The target is an insulinase family protein from Pseudomonas viridiflava, possibly just one domain of it. Its site spans helices and neighbouring strands, and the binder is an 81-residue minibinder. The structures are computed, so read every effect on binding as a prediction rather than a measurement.

Target sequence: GKRWQTQASPSSESAVVLFCPAPSASAEDEAARRMLAHLLQARFYQRLRVELQLGYAVFSGIRQIDGTTGLLFGVQSPVCDVDQLVAHIEDFLSALPELITNA

Starting binder: MADLSPEERAAVARYLERYFDEGARDAWLLANARLPPDADRVNLPSRRRDEDGRPIPEPITVPKSEVFGDDEELFAAFVER

Backbone model:
Amino acid sequence: GKRWQTQASPSSESAVVLFCPAPSASAEDEAARRMLAHLLQARFYQRLRVELQLGYAVFSGIRQIDGTTGLLFGVQSPVCDVDQLVAHIEDFLSALPELITNA
Amino acid sequence: MADLSPEERAAVARYLERYFDEGARDAWLLANARLPPDADRVNLPSRRRDEDGRPIPEPITVPKSEVFGDDEELFAAFVER
């Protein structure tokens, strides 16, 4: 038989993008968002790419989507499924108040 | 790490309380989409549903640049598995 043929399986890689809009915008909110995005960029990468080693494409930043501005978080992983990736992002987000207090 | 003044820290804390509060945060989640290589728009599904099972916020379709910017490497992660 032809049991020796190795067929490339469909990738089990998962990727997510989470966008958190700020539906009402004020000058304070815009300034706070810029400061937060600056603070987060290296920390989000450090946590998900370097410490947790989830994948190579890890990013965050400010986006304007569908007429509103907010913060976007993206990650691709060959080792986690979608539910796990979302949980890692949510864990990171839940720690933000403490990060800001200690910054 | 850049230091924030007390006033700046307070402003950021208010932003987090308003928009990132657990259970109240609006969000769209794009997951495991398999987009055509030449796609120029992306459908963003809602993360949550209300009591009637309707998505909140409503799903939207937007230019891919609004989501990925110039990051073609991240976009490519949604084009192939």

Each variant is compared with the baseline, the best design so far. Edits always name binder residues.

What happens to binding in the L16A, N32V, D40E variant?

Result: It likely goes up. In helix 1, A16 keeps target L36 but gives up L96, while binder A13 and E17 reach target P97, perhaps because the helix can settle closer. Loop residue V32 trades hydrogen bonds with target A15 for packing on V82. Position 40 has no steady contact either way. All three edits enter the baseline, their separate contributions unknown.

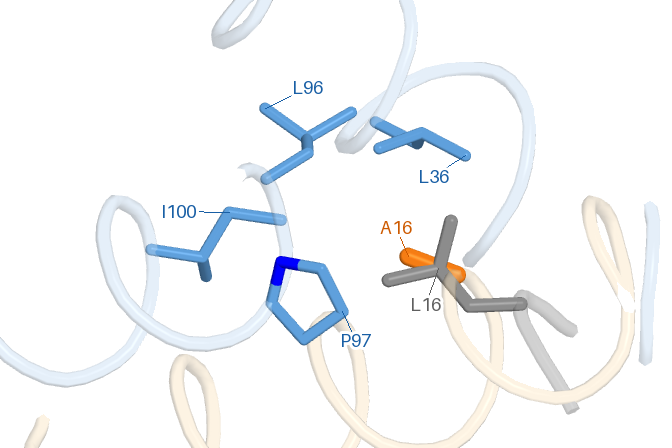
L16A near target L36, L96, P97 and I100, with the old side chain gray, the new one orange and target residues blue. Throughout, dashed lines are the polar contacts of just the one model drawn; a bond that most other predictions lack is treated as absent in the text.

Do A31L, L44F and F68A make the binder bind better?

Result: No, predicted binding is far worse, and no reliable pose emerges. In the baseline, strand residue A31 pairs its backbone with target V17, L44 grazes target I65, and F68 in helix 3 rests on target F59. Crowding the strands or removing that ring could be responsible.

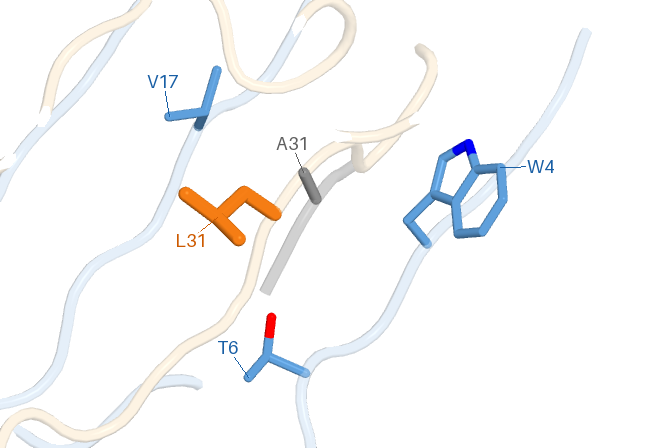
A31L with target W4, T6 and V17.

Is the E66T, V67E variant a gain or a loss for binding?

Result: Seemingly a large loss. These helix 3 positions lose hydrogen bonds to target D66 and R63 and packing on target V17, and the pose shifts. A charged glutamate probably suits that nonpolar contact poorly.

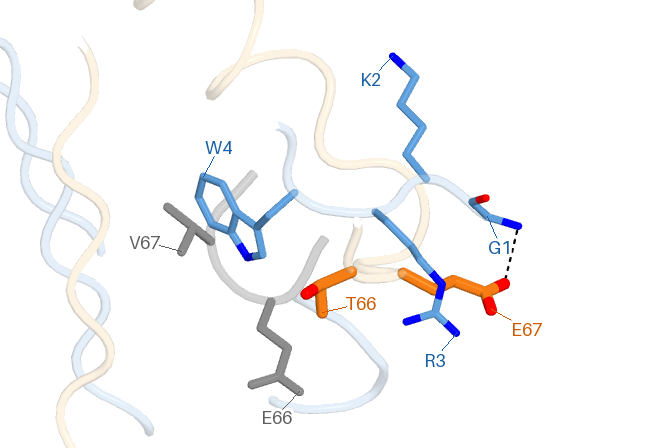
V67E and E66T near target G1, K2, R3 and W4, with the old binder overlaid on the new pose.

Would the Y15M, R25H variant bind less well than the baseline?

Result: Yes, less well, by prediction. In helix 1, methionine keeps target D29, A32 and L36 but loses P23 and R33, lacking tyrosine's broad ring and hydrogen-bonding hydroxyl. In helix 2, R25 only brushes target E90 and S94, and histidine holds neither.

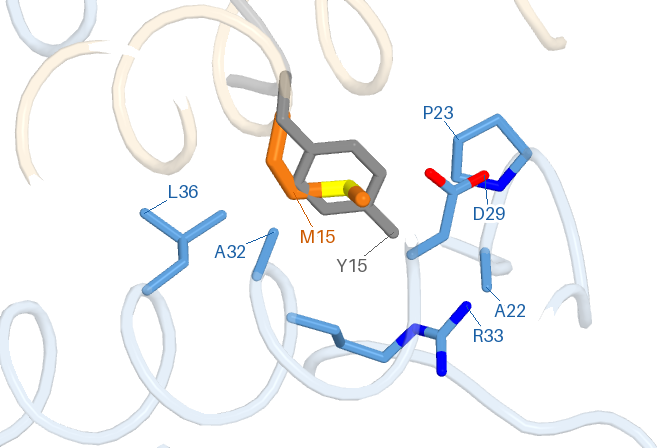
Y15M with target P23, D29, A32, R33 and L36.

What does M1L do to binding?

Result: It is predicted to strengthen binding. The terminal methionine has no steady partner, whereas leucine packs on target H38, plausibly helping to anchor the chain's end. M1L joins the baseline.

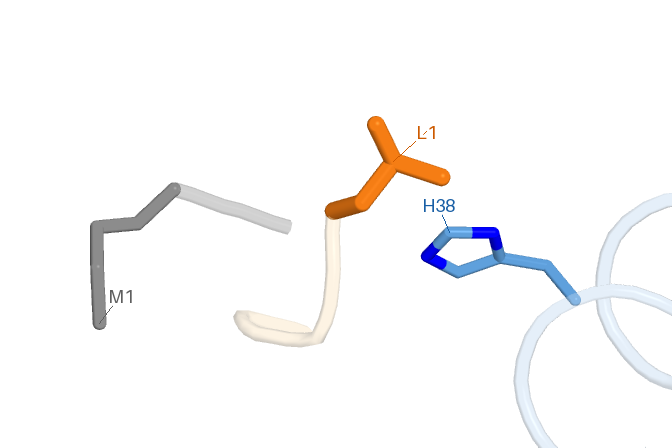
M1L beside target H38, with the old binder overlaid on the new pose.

How would you characterise the outcome of A16G with L74I?

Result: Impaired binding is expected. Glycine barely reaches target L36, which alanine packs against, and its flexibility may loosen helix 1. In helix 4, position 74 touches target F59 with either side chain, making glycine the likelier cause.

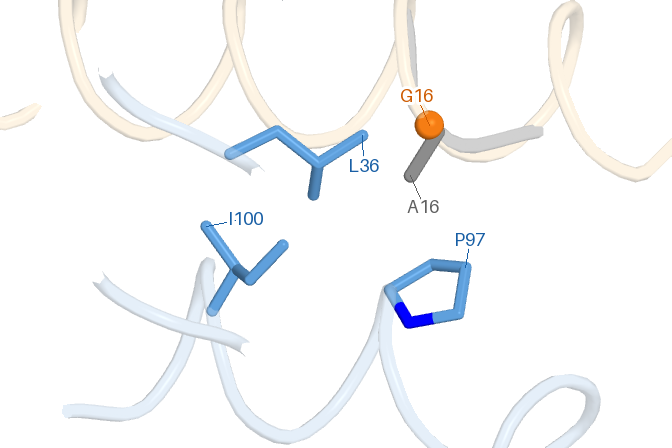
A16G with target L36, P97 and I100.

What happens to binding with L44K and V67Q?

Result: It likely falls sharply. Strand 2 loses its packing on target I65, position 67 loses target V17 and R63, and the pose shifts. Both edits put polar groups at nonpolar contacts, and neutral glutamine seems no more able than glutamate to replace V67.

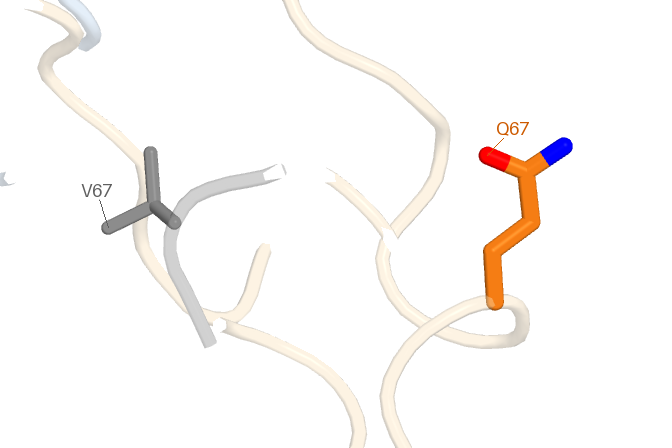
V67Q, with the old binder overlaid on the new pose and no target residue near enough to draw.

Do F20E and R25Y improve binding?

Result: No, modelled binding is much worse. F20 in helix 1 fills a hydrophobic pocket of target C20, F73, L93 and L96. Glutamate holds none of these, presumably because burying its charge is costly. Y25 loses only a faint contact with target E90.

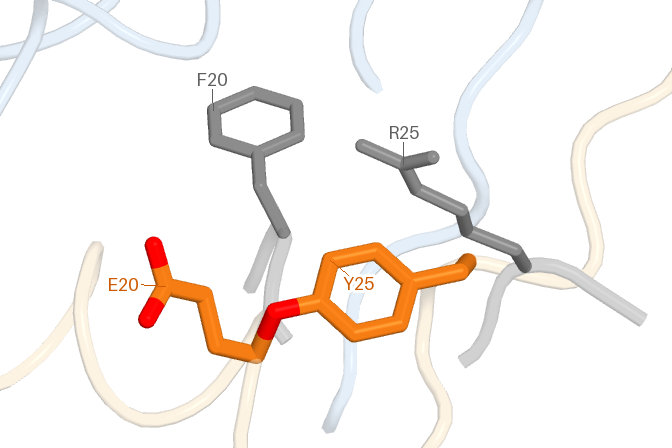
F20E and R25Y, with the old binder overlaid on the new pose and no target residue near enough to draw.

Are R9I and W28I together a gain or a loss?

Result: Seemingly a loss. Position 9 in helix 1 still packs on target I100. Loop residue W28 covers target L18, C20 and L93, whereas isoleucine packs and pairs its backbone with target F19 instead. That may not replace the large ring's coverage.

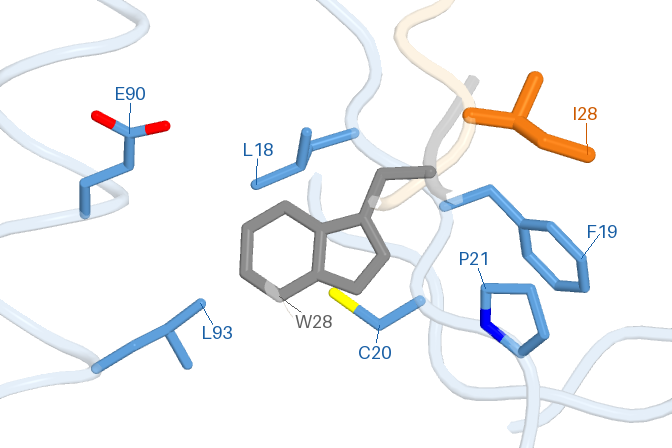
W28I with target L18, F19, C20 and L93.

Would the N43V, P45Q variant bind less well than the baseline?

Result: No, it is predicted to bind better. Neither strand 2 position steadily touches the target before or after, though binder L4 gains target L39. Valine favors strands and replacing proline restores a backbone NH, so the benefit may lie in the binder's own fold. Both edits are carried forward.

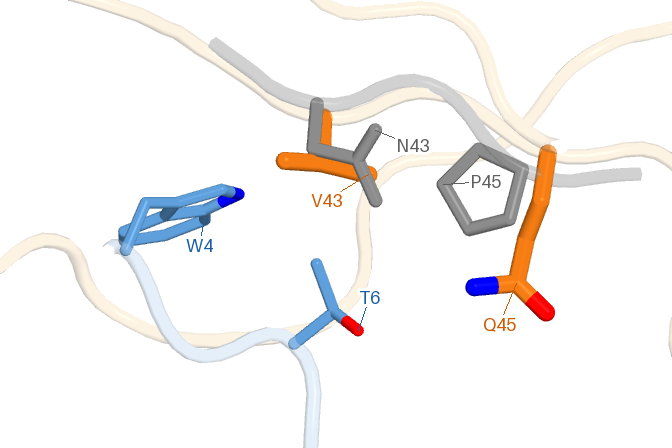
N43V and P45Q with target W4 and T6.

What does R18Y do to binding?

Result: It likely weakens binding. Helix 1 exchanges a salt bridge to target D29 for packing on target P23, and binder Y15 loses its hydrogen bond to target R33. A positive charge appears more useful here than a ring.

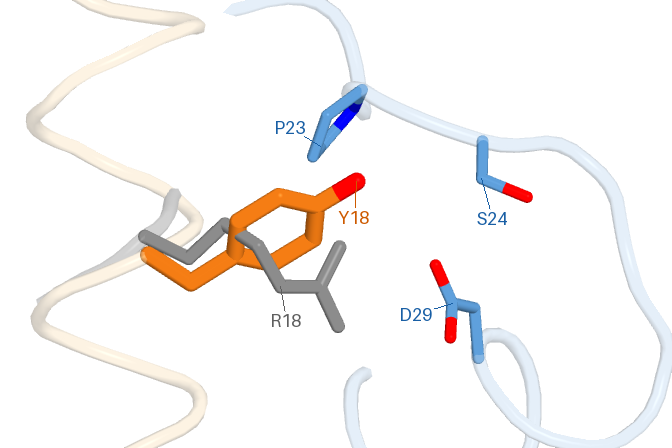
R18Y with target P23, S24 and D29.

How would you characterise the outcome of V32N with Q45P?

Result: Greatly impaired binding is predicted. Both edits restore starting residues. N32 keeps target V82 and adds a backbone hydrogen bond with target A15, while position 45 still has no steady partner. These contacts do not explain the drop, though proline may disturb strand 2.

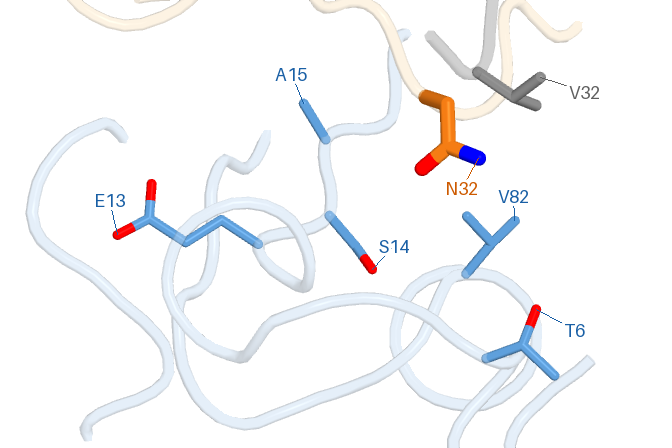
V32N with target S14, A15 and V82.

What happens to binding in the Y15I, A27V, R34L variant?

Result: It likely drops steeply. I15 loses target R33 and L36, again suggesting that tyrosine fits best. Loop residue L34 still touches target E13 and A15 but cannot make arginine's salt bridge to E13. In helix 2, V27 packs more fully on target P21, apparently without compensating.

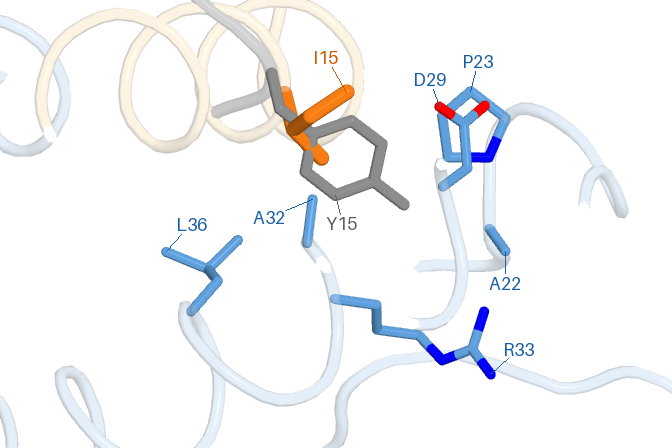
Y15I with target D29, A32, R33 and L36.

Do L4A and R41Y make the binder bind better?

Result: No, expected binding is far worse. L4, in the opening loop, lies against target M35 and L39, and alanine seems too short to reach them. Position 41 in strand 2 has no steady target contact either way, though tyrosine could affect the fold.

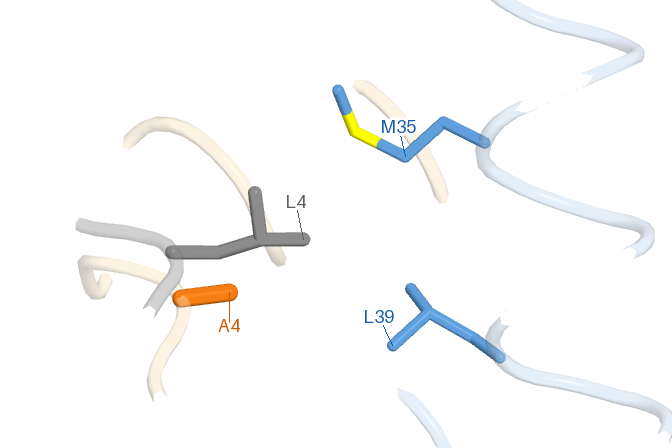
L4A with target M35 and L39.

Is the F20G, A27S variant a gain or a loss?

Result: Seemingly a loss. Glycine vacates the hydrophobic pocket, only skimming target L93 and S94. Position 27 barely meets target P21 as either alanine or serine, so the missing ring is the likelier cause.

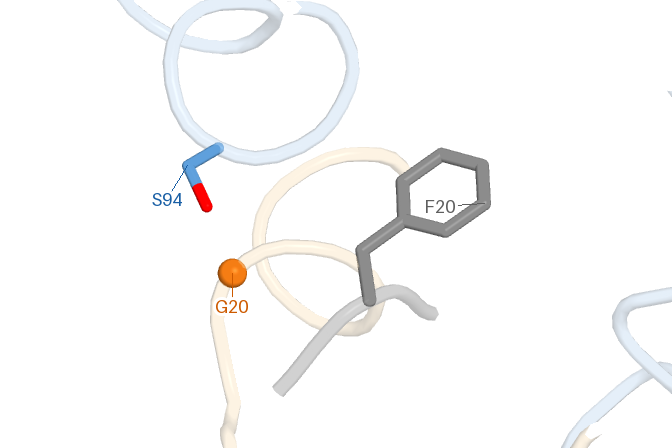
F20G near target S94, with the old binder overlaid on the new pose.

Would the F20M, F78M variant bind less well than the baseline?

Result: Yes, less well, as modelled. M20 retains only target L93. F78 in helix 4 spreads across the target's strands, including V17, A57, F59 and V75, whereas methionine touches just A15 and V16. Hydrophobicity without a broad ring appears insufficient at one or both positions.

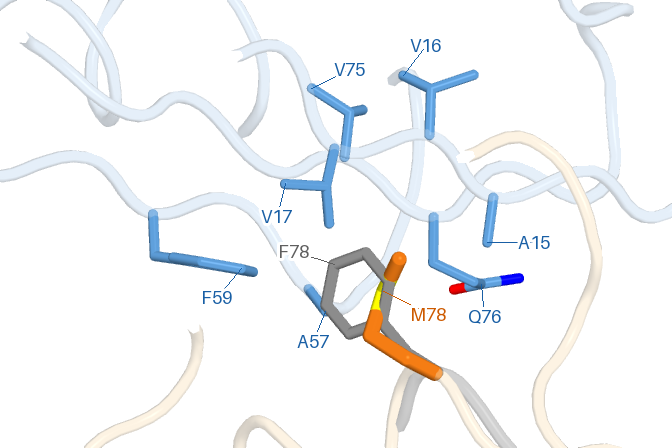
F78M with target A15, V16, V17, A57 and F59.

What do A13I and F78R do to binding?

Result: They are predicted to weaken it greatly. R78 leaves the strand surface for a salt bridge with target E13, and the pose shifts. In helix 1, I13 keeps target I100 but loses P97. One ion pair seems a poor exchange for the lost packing.

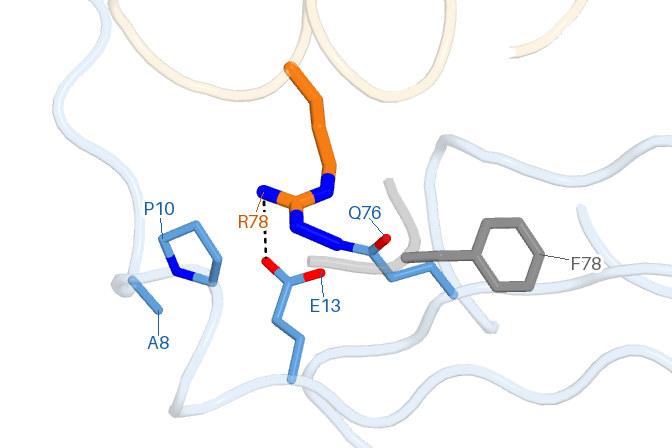
F78R near target A8, P10, E13 and Q76, with the old binder overlaid on the new pose.

How would you characterise the outcome of L1I?

Result: Impaired binding is predicted. In this baseline L1 only grazes target L39, while isoleucine packs on target H38, so the local contacts offer no explanation. Farther away, binder W28 loses target L18 and C20, and binder R25 loses its hydrogen bond to target S94.

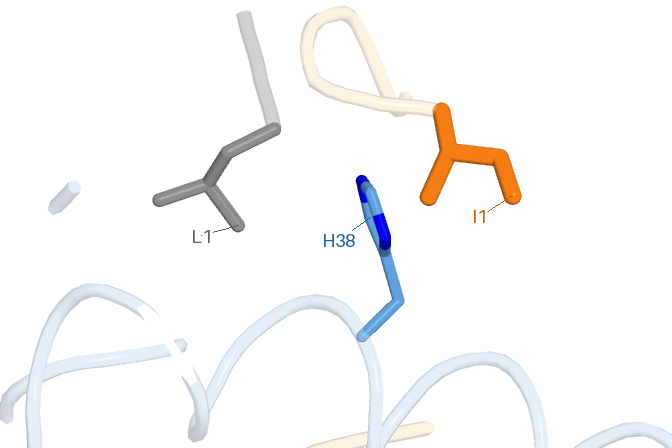
L1I beside target H38, with the old binder overlaid on the new pose.

The best design carries M1L, L16A, N32V, D40E, N43V and P45Q. Its interface is modelled with confidence, and it is predicted to bind far better than the starting binder.

Final binder: LADLSPEERAAVARYAERYFDEGARDAWLLAVARLPPDAERVVLQSRRRDEDGRPIPEPITVPKSEVFGDDEELFAAFVER

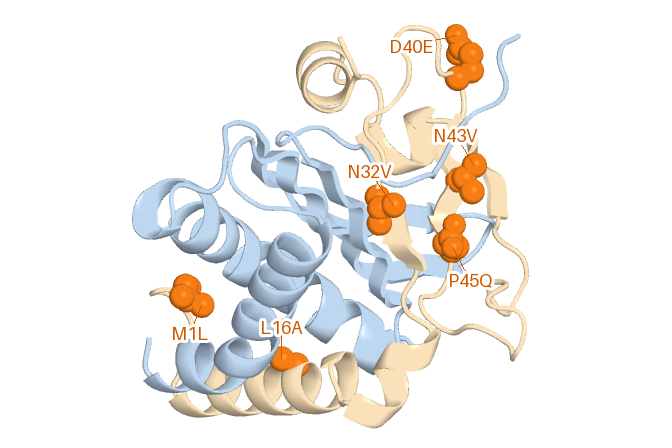
The final complex, with the target pale blue, the binder pale orange and side chains that differ from the start as orange spheres.

For this target, the predictions favor broad aromatic side chains on its hydrophobic surfaces: binder F20 in the pocket around target F73 and L93, W28 over target L18 and C20, and F78 across the strands. Binder Y15 and Y19 combine ring packing with hydrogen bonds near target R33. Aliphatic residues complete the fit, with binder L4 on target M35 and L39, V67 on target V17, and small A16 on target L36. Arginine suits binder positions 18 and 34, opposite target D29 and E13.

The predictions also favor leucine at binder position 1, valine at 32, and V43 with Q45, although the contacts explain these only partly. Most edits come in groups, so single-position preferences are largely inferred. On that evidence, avoid shrinking the binder's aromatic anchors, placing charged or polar groups on nonpolar contacts, and putting glycine in helix 1 or proline at position 45.